Target, the bacterial 50S ribosomal protein L7/L12: MADEAQKSETVEVPEKFKALVEQIEKLTALELSDNVELTAAGANKISVIKIVREVTQKGLKEAKDMVDGAPKVVKEGATKEEADELKKKLEEAGAQVTLK

Starting binder, a nanobody of 117 residues: QVQLQESGGGLVQAGGSLRLSCKASGITFSIYDMTWYRQAPGKERELVALILSDGDSATVDSVKGRFTISRDNVQNTVYLEMNNLKPEDTAVYYCNAWNDSLNADYWGQGTQVTVSS

Co-folded model of the target and the binder:
């Protein structure tokens, strides 16, 4: 147990691979950008519509149409923090949300 | 006591018009988002139209161009103007008042709309 964790920590990356590790970390961060997909509006549809209007900055009708058209991506290319925050907000309003 | 009282329903021929009203008492009407829902026999209740406290409004696509929602904050009343009615519009229509900050959710008892072919 400790040896497995410290094996990861005690095996230092040789200097010649430092740049490669940084490149892999950049690709990993890019691949962790999420689309936030509303899969179902739930029981409190009005609250979900208002959140979608706020996030997308669209008019009320357009936001309503997006919610009615679930499953629907409501935010593209979110950072993990942005995606998690929006998912929490939508789920607190009763929606079902998938990060893709 | 909070009360939402719908009125204006009835029997109408296809192509006809009705105006539904929902009068609110016991709330600060101007800060509530108002919504009309309908429920046909054997079906789930569905959204028809909404009007937010700021006056912005929308309708579902199935009633686009036929139904108009409006509100009068002096009379504490929300309206649904229904034109070119079709038999598929037959349902009990419910008024709902919602406020996010108060977590308040009030419903009326409904008014029957019946559209004959």
């Amino acid at each position: 147990m400790a040896d497995e964790a410290q094996k990861s920590e005690t095996v230092e990356v040789p200097e010649k691979f430092k740049a490669l590790v940084e490149q892999i970390e950049k690709l990993t961060a890019l691949e962790l950008s999420d689309n936030v997909e509303l899969t179902a509006a739930g029981a409190n549809k009005i609250s979900v519509i208002k959140i979608v209007r706020e996030v997308t900055q669209k008019g009320l009708k357009e936001a309503k149409d997006m919610v009615d058209g679930a499953p629907k991506v409501v935010k593209e290319g979110a950072t993990k923090e942005e995606a998690d925050e929006l998912k929490k907000k939508l789920e607190e309003a009763g929606a079902q949300v998938t990060l893709k | 006591q909070v009360q939402l009282q719908e009125s204006g329903g009835g029997l109408v021929q296809a192509g006809g018009s009705l105006r539904l009203s929902c009068k609110a008492s016991g709330i600060t009407f101007s800060i509530y988002d108002m919504t009309w829902y309908r429920q046909a026999p054997g079906k789930e209740r569905e959204l028809v139209a909404l009007i937010l406290s700021d006056g912005d409004s929308a309708t579902v696509d199935s009633v686009k161009g036929r139904f108009t929602i409006s509100r009068d904050n002096v009379q504490n009343t929300v309206y649904l103007e229904m034109n070119n009615l079709k038999p598929e519009d037959t349902a009990v229509y419910y008024c709902n008042a919602w406020n996010d900050s108060l977590n308040a959710d009030y419903w009326g008892q409904g008014t029957q709309v019946t559209v004959s072919s």

The site was a mostly helical patch of the target, with hydrophobic Ile46, Ile49 and Leu60, polar Ser47, and positively charged Lys50, Arg53, Lys61 and Lys64, plus Asn44 in a neighboring loop. Numbering runs sequentially along each chain, without an antibody scheme. All structures and binding effects here were predicted from computer models, and none was measured.

## Design 1: position 57

The short version for glycine in place of the binder's Ser57: likely worse binding than the starting design. This CDR2 serine had only grazed the target's Leu60, yet the variant could not be placed reliably on the target. So faint a contact hardly explains that, though glycine may have loosened the loop.

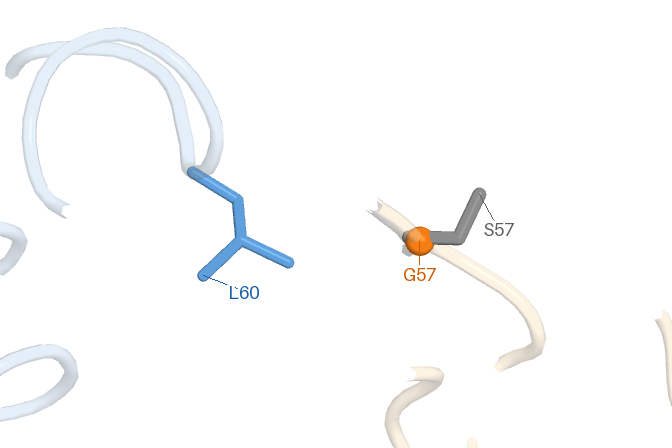
Glycine in place of Ser57, overlaid on the earlier pose near Leu60, with the old side chain gray, the new one orange and target residues blue. These views use one predicted model apiece and draw its polar contacts as dashes; only those that persist from model to model count as bonds in the text.

## Design 2: position 56

Here's the takeaway for alanine in place of the binder's Asp56: predicted binding deteriorated. The CDR2 aspartate had formed a salt bridge with the target's Arg53 and rested against Leu60. Alanine has neither its charge nor its reach, which may be why no dependable binding pose emerged. The starting design remained the running best.

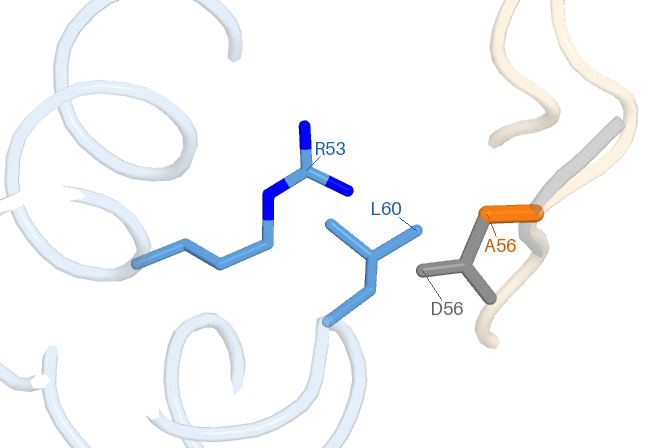
Alanine in place of Asp56, overlaid on the earlier pose beside the target's Arg53 and Leu60.

## Design 3: position 50

The binder received phenylalanine in place of Leu50, in CDR2, and the predicted outcome for binding was an improvement. Leucine had lain against the target's Ile46 and Leu60. The ring kept both and reached Ile49, plausibly covering the hydrophobic patch more fully. The binder's framework Asp61 also gained a salt bridge with the target's Lys64. This became the running best.

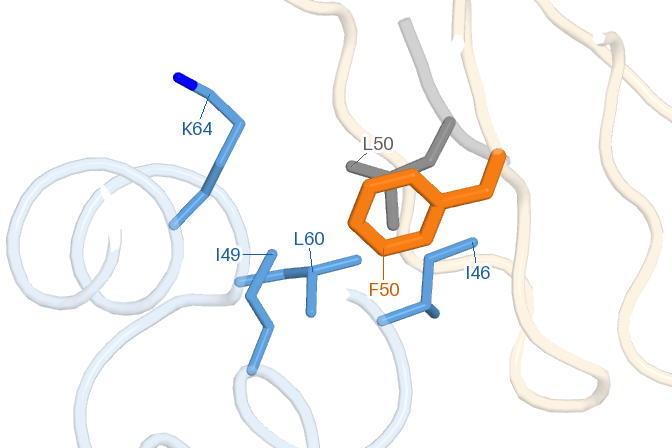
Phenylalanine in place of Leu50, with the target's Ile46, Ile49, Leu60 and Lys64.

## Design 4: position 35

For glutamine in place of the binder's Thr35, the short version was likely worse binding. In the running best, this CDR1 threonine sat against the target's Ile46. With glutamine, the docking became uncertain, perhaps because a longer polar side chain fitted poorly beside that hydrophobic residue. Threonine stayed.

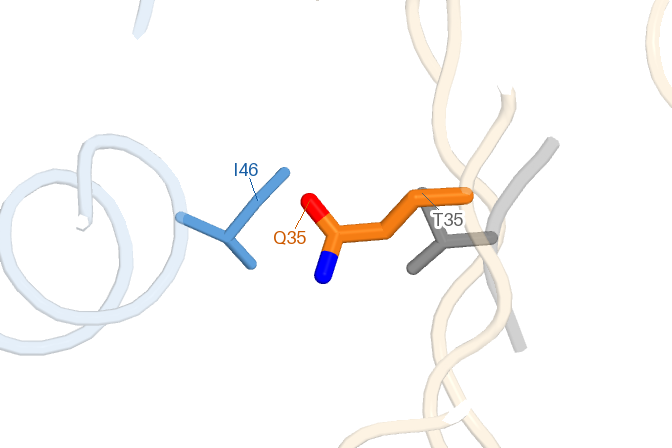
Glutamine in place of Thr35, beside the target's Ile46.

## Design 5: position 56

The takeaway for asparagine in place of the binder's Asp56 was that predicted binding deteriorated sharply. No reliable pose replaced the one in which aspartate met the target's Arg53 and Leu60. Asparagine is nearly the same shape but neutral, so the result pointed to the importance of a negative charge beside Arg53. The edit was dropped.

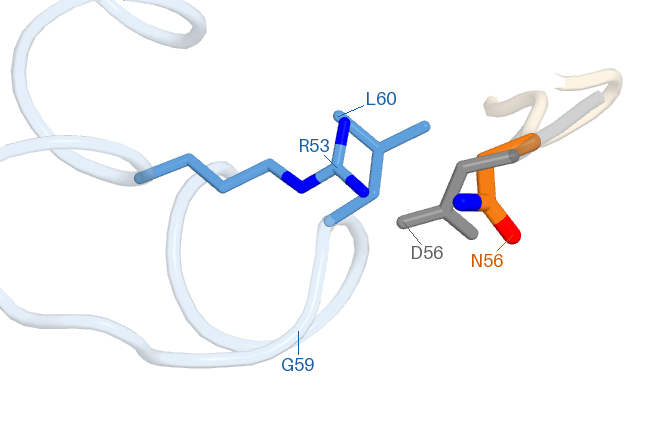
Asparagine in place of Asp56, with the target's Arg53, Gly59 and Leu60.

## Design 6: position 56

The binder was given tryptophan in place of Asp56, and the modelled outcome for binding was a steep decline. Again the complex had no trustworthy arrangement. A large ring might have suited the target's Leu60, but it could not form a salt bridge with Arg53 and may have crowded the loop. Aspartate stayed.

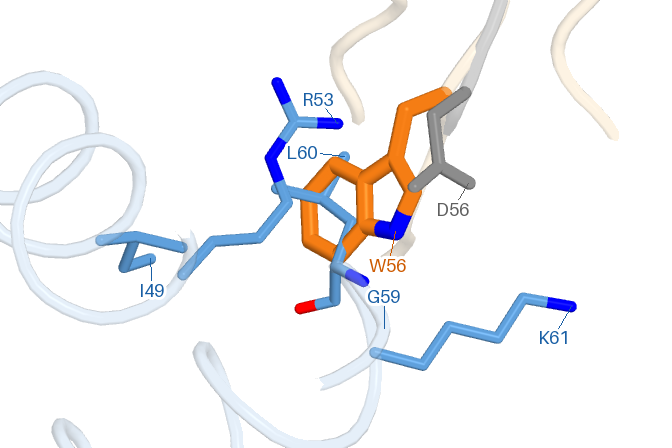
Tryptophan in place of Asp56, overlaid on the earlier pose among the target's Ile49, Arg53, Gly59, Leu60 and Lys61.

## Design 7: positions 58 and 98

The short version for leucine in place of the binder's Ala58, together with arginine in place of its Trp98: likely much better binding. In CDR2, alanine had contacted the target's Leu60 and Lys61, and leucine extended this to Lys64. Lysine's long hydrocarbon stem makes a reasonable partner for a nonpolar side chain.

In CDR3, tryptophan had only brushed the target's Ser47 in the running best, whereas arginine hydrogen-bonded to Ser47 and Asn44 and lay against the latter. The binder's Asp61 lost its salt bridge with the target's Lys64, but also an unfavorable approach to the target's Asp65. Neither edit could be credited alone, and both entered the running best.

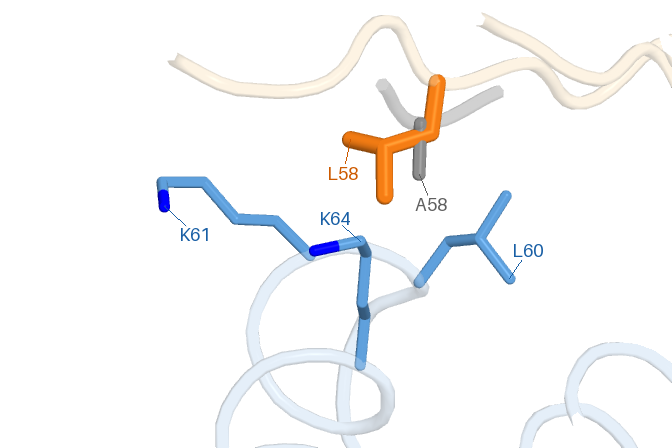
Leucine in place of Ala58, with the target's Leu60, Lys61 and Lys64.

## Design 8: position 54

Here's the takeaway for tryptophan in place of the binder's Asp54: predicted binding deteriorated badly. The CDR2 aspartate's salt bridge with the target's Arg53 gave way to a glancing contact. The binder's Leu52 and Asp56 also came away from the target's Leu60, suggesting a shifted loop. A new contact between the binder's Val60 and the target's Lys64 evidently did not compensate, and the edit was discarded.

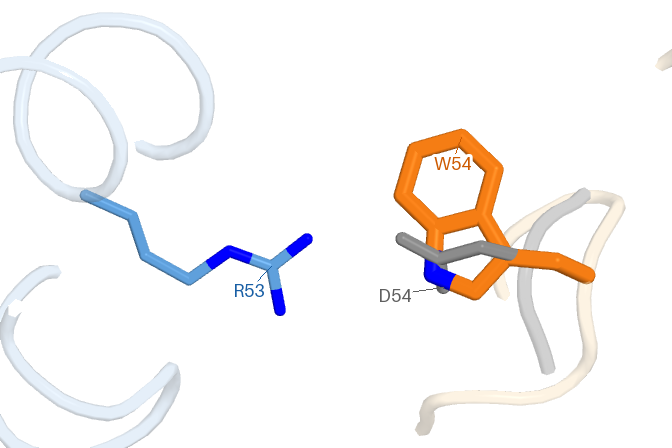
Tryptophan in place of Asp54, beside the target's Arg53.

## Design 9: position 99

The binder received serine in place of Asn99, in CDR3, and the predicted outcome for binding was an improvement. Neither residue touched the target consistently, so the contacts did not explain it. An effect on the shape of the loop was possible but unproven. Ser99 joined the running best.

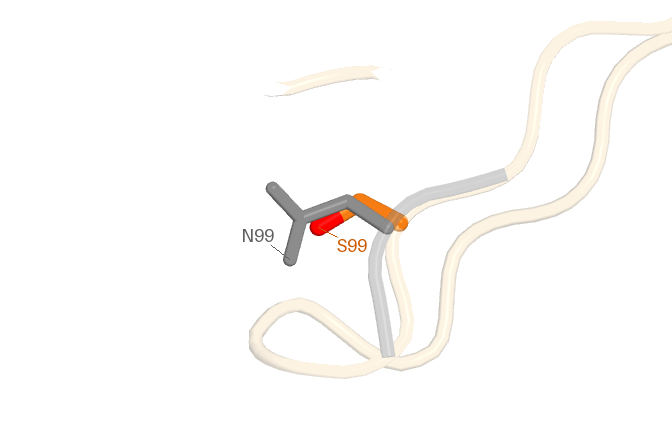
Serine in place of Asn99, with no target residue near enough to draw.

## Design 10: position 56

For glutamate in place of the binder's Asp56, the short version was likely worse binding. Glutamate preserved both the salt bridge with the target's Arg53 and the contact with Leu60, but the binder's Asp54 lost its own bridge to Arg53. The extra methylene apparently upset how the neighboring acids shared that arginine, so length seemed to matter along with charge. Aspartate was kept.

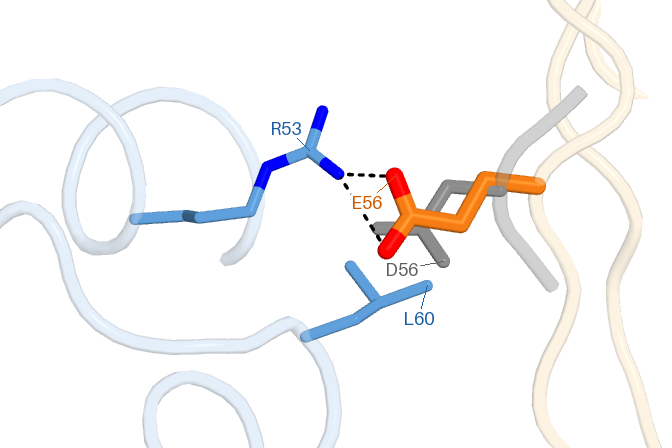
Glutamate in place of Asp56, with the target's Arg53 and Leu60.

## Design 11: positions 50 and 56

The takeaway for tryptophan in place of the binder's Phe50, plus methionine in place of its Asp56, was that predicted binding deteriorated sharply. Phenylalanine had covered the target's Ile46 and Leu60, and aspartate had engaged Arg53 and Leu60, but the variant found no convincing pose. Other neutral replacements for Asp56 had already fared poorly, so this said little about tryptophan at position 50. Neither edit was retained.

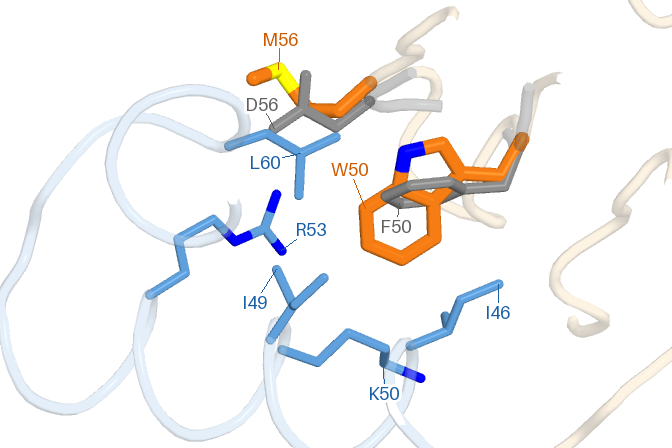
Tryptophan in place of Phe50 and methionine in place of Asp56, with the target's Ile46, Ile49, Lys50, Arg53 and Leu60.

## Design 12: position 100

The binder was given tryptophan in place of Asp100, in CDR3, and the computed outcome for binding was a large decline. Aspartate had hydrogen-bonded to the target's Ser47 and formed a salt bridge with Lys50. Tryptophan instead leaned on Ser47, Glu92 and Ala93, while the binder's Arg98 gained a hydrogen bond to the backbone of the target's Ala43. These additions seemed a poor trade for the aspartate's polar pairings, and Asp100 stayed.

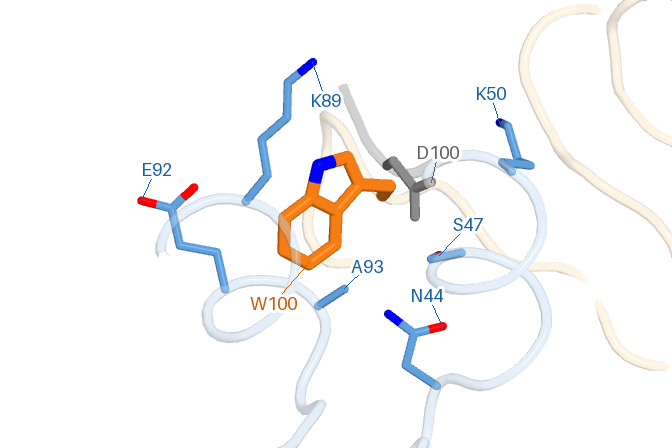
Tryptophan in place of Asp100, with the target's Asn44, Ser47, Lys50, Lys89, Glu92 and Ala93.

## Design 13: position 33

The short version for serine in place of the binder's Asp33: likely much worse binding. This CDR1 aspartate had nestled against the target's Lys50 and formed a salt bridge with it. Serine, shorter and neutral, scarcely reached the lysine, so the loss of both charge pairing and packing was the probable cause. The running best was unchanged.

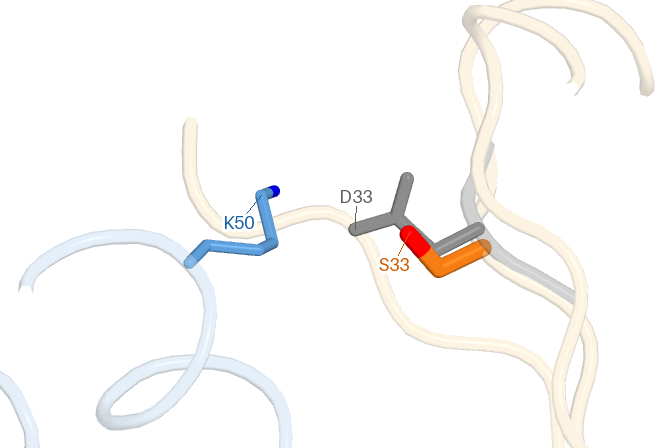
Serine in place of Asp33, beside the target's Lys50.

## Design 14: positions 33 and 100

Here's the takeaway for glutamate in place of the binder's Asp33, with serine in place of its Asp100: predicted binding deteriorated greatly. Glutamate kept the packing and salt bridge with the target's Lys50. Serine, however, lost the aspartate's bonds to Ser47 and Lys50 and only skimmed the lysine. The binder's Leu52 also left Lys50, and its Asp61 lost a salt bridge with the target's Lys61. This design could not apportion the blame, and both edits were dropped.

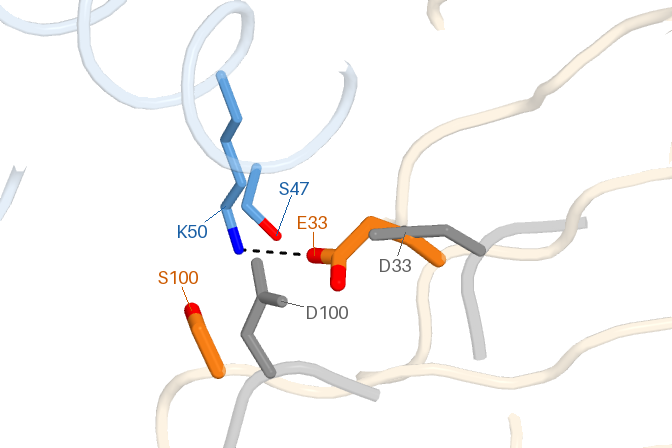
Glutamate in place of Asp33 and serine in place of Asp100, with the target's Ser47 and Lys50.

## Design 15: position 100

The binder received only serine in place of Asp100, and the predicted outcome for binding was a decline. The hydrogen bond to the target's Ser47 and the salt bridge with Lys50 faded to marginal contacts, so a hydroxyl appeared no substitute for the carboxylate. The drop was smaller than in design 14, suggesting that glutamate at position 33 had added a cost there. Asp100 stayed.

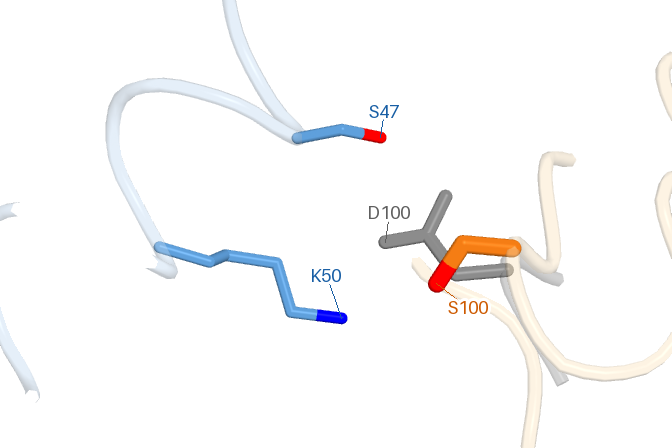
Serine in place of Asp100, with the target's Ser47 and Lys50.

## Design 16: position 33

For histidine in place of the binder's Asp33, the short version was likely worse binding. Histidine still lay against the target's Lys50 but formed no salt bridge. That surviving contact may explain why it cost less than serine, though aspartate offered charge as well and was kept.

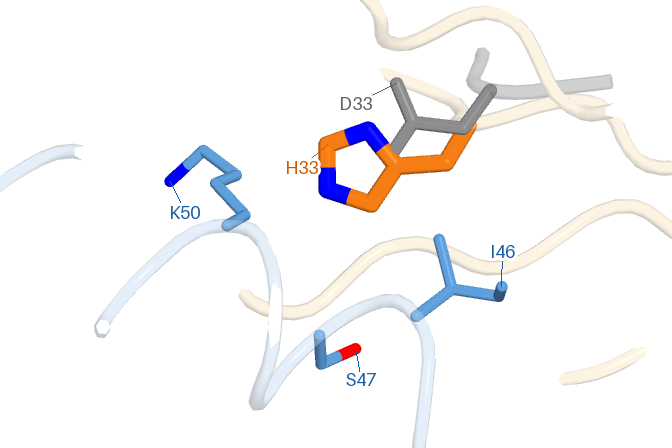
Histidine in place of Asp33, with the target's Ile46, Ser47 and Lys50.

## Design 17: position 54

The takeaway for arginine in place of the binder's Asp54 was that predicted binding deteriorated severely. The edit put a positive charge where an acid had paired with the target's Arg53, and the binder's placement became unreliable. As with tryptophan, the missing carboxylate probably mattered, perhaps compounded here by repulsion. Asp54 remained.

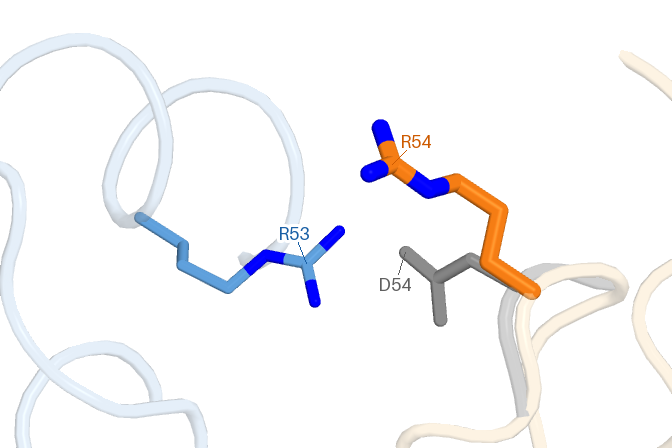
Arginine in place of Asp54, overlaid on the earlier pose beside the target's Arg53.

## Design 18: position 98

The binder was given leucine in place of Arg98, and the predicted outcome for binding was a decline. In the running best, arginine hydrogen-bonded to the target's Ser47. Leucine's side chain cannot do that, and it made only fleeting contact with Asn44, Ile46 and Ser47. This supported a long hydrogen-bond donor here, and arginine stayed.

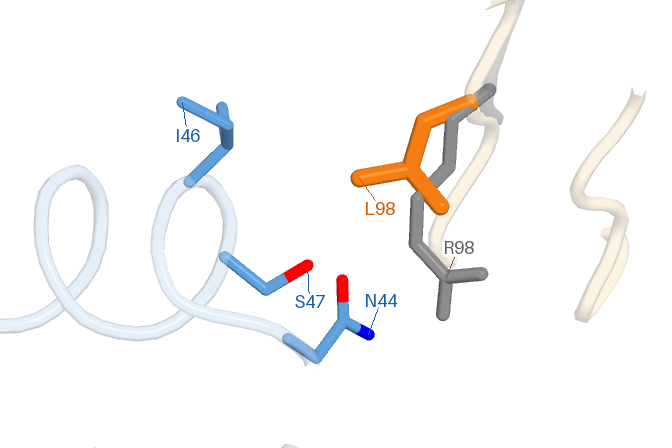
Leucine in place of Arg98, with the target's Asn44, Ile46 and Ser47.

## The overall best and what the target wants

Design 9 was the overall best, carrying Phe50, Leu58, Arg98 and Ser99. Its interface was modelled with confidence, and it was predicted to bind much better than the starting nanobody.

Final sequence: QVQLQESGGGLVQAGGSLRLSCKASGITFSIYDMTWYRQAPGKERELVAFILSDGDSLTVDSVKGRFTISRDNVQNTVYLEMNNLKPEDTAVYYCNARSDSLNADYWGQGTQVTVSS

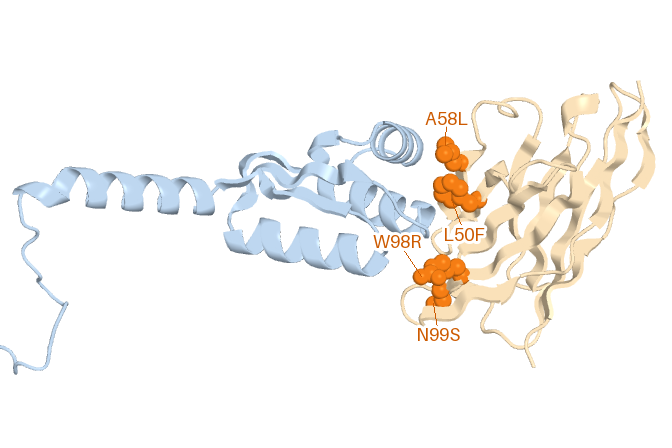
The whole final complex, with the target pale blue, the binder pale orange and side chains that differ from the start as orange spheres.

The predictions favored short acidic side chains facing the target's positive charges: binder Asp33 and Asp100 at Lys50, and Asp54 and Asp56 at Arg53. Every tested replacement of these lowered predicted binding. The binder's Asp61 also paired with the target's Lys61, but was never edited.

On the nonpolar surface, the models favored binder Phe50 over the target's Ile46 and Leu60, with Thr35 beside Ile46 and Leu52 against Lys50 and Leu60. The binder's Leu58 spanned the target's Leu60, Lys61 and Lys64, although its benefit was seen only alongside Arg98. That arginine, like Asp100, hydrogen-bonded to the target's Ser47. Ser99 was preferred for reasons the contacts did not reveal.

The predictions argued against glycine at binder position 57, glutamine at 35 and leucine at 98. Above all, they disfavored neutralizing, reversing or lengthening the aspartates facing Lys50 and Arg53, or trading them for bulky rings.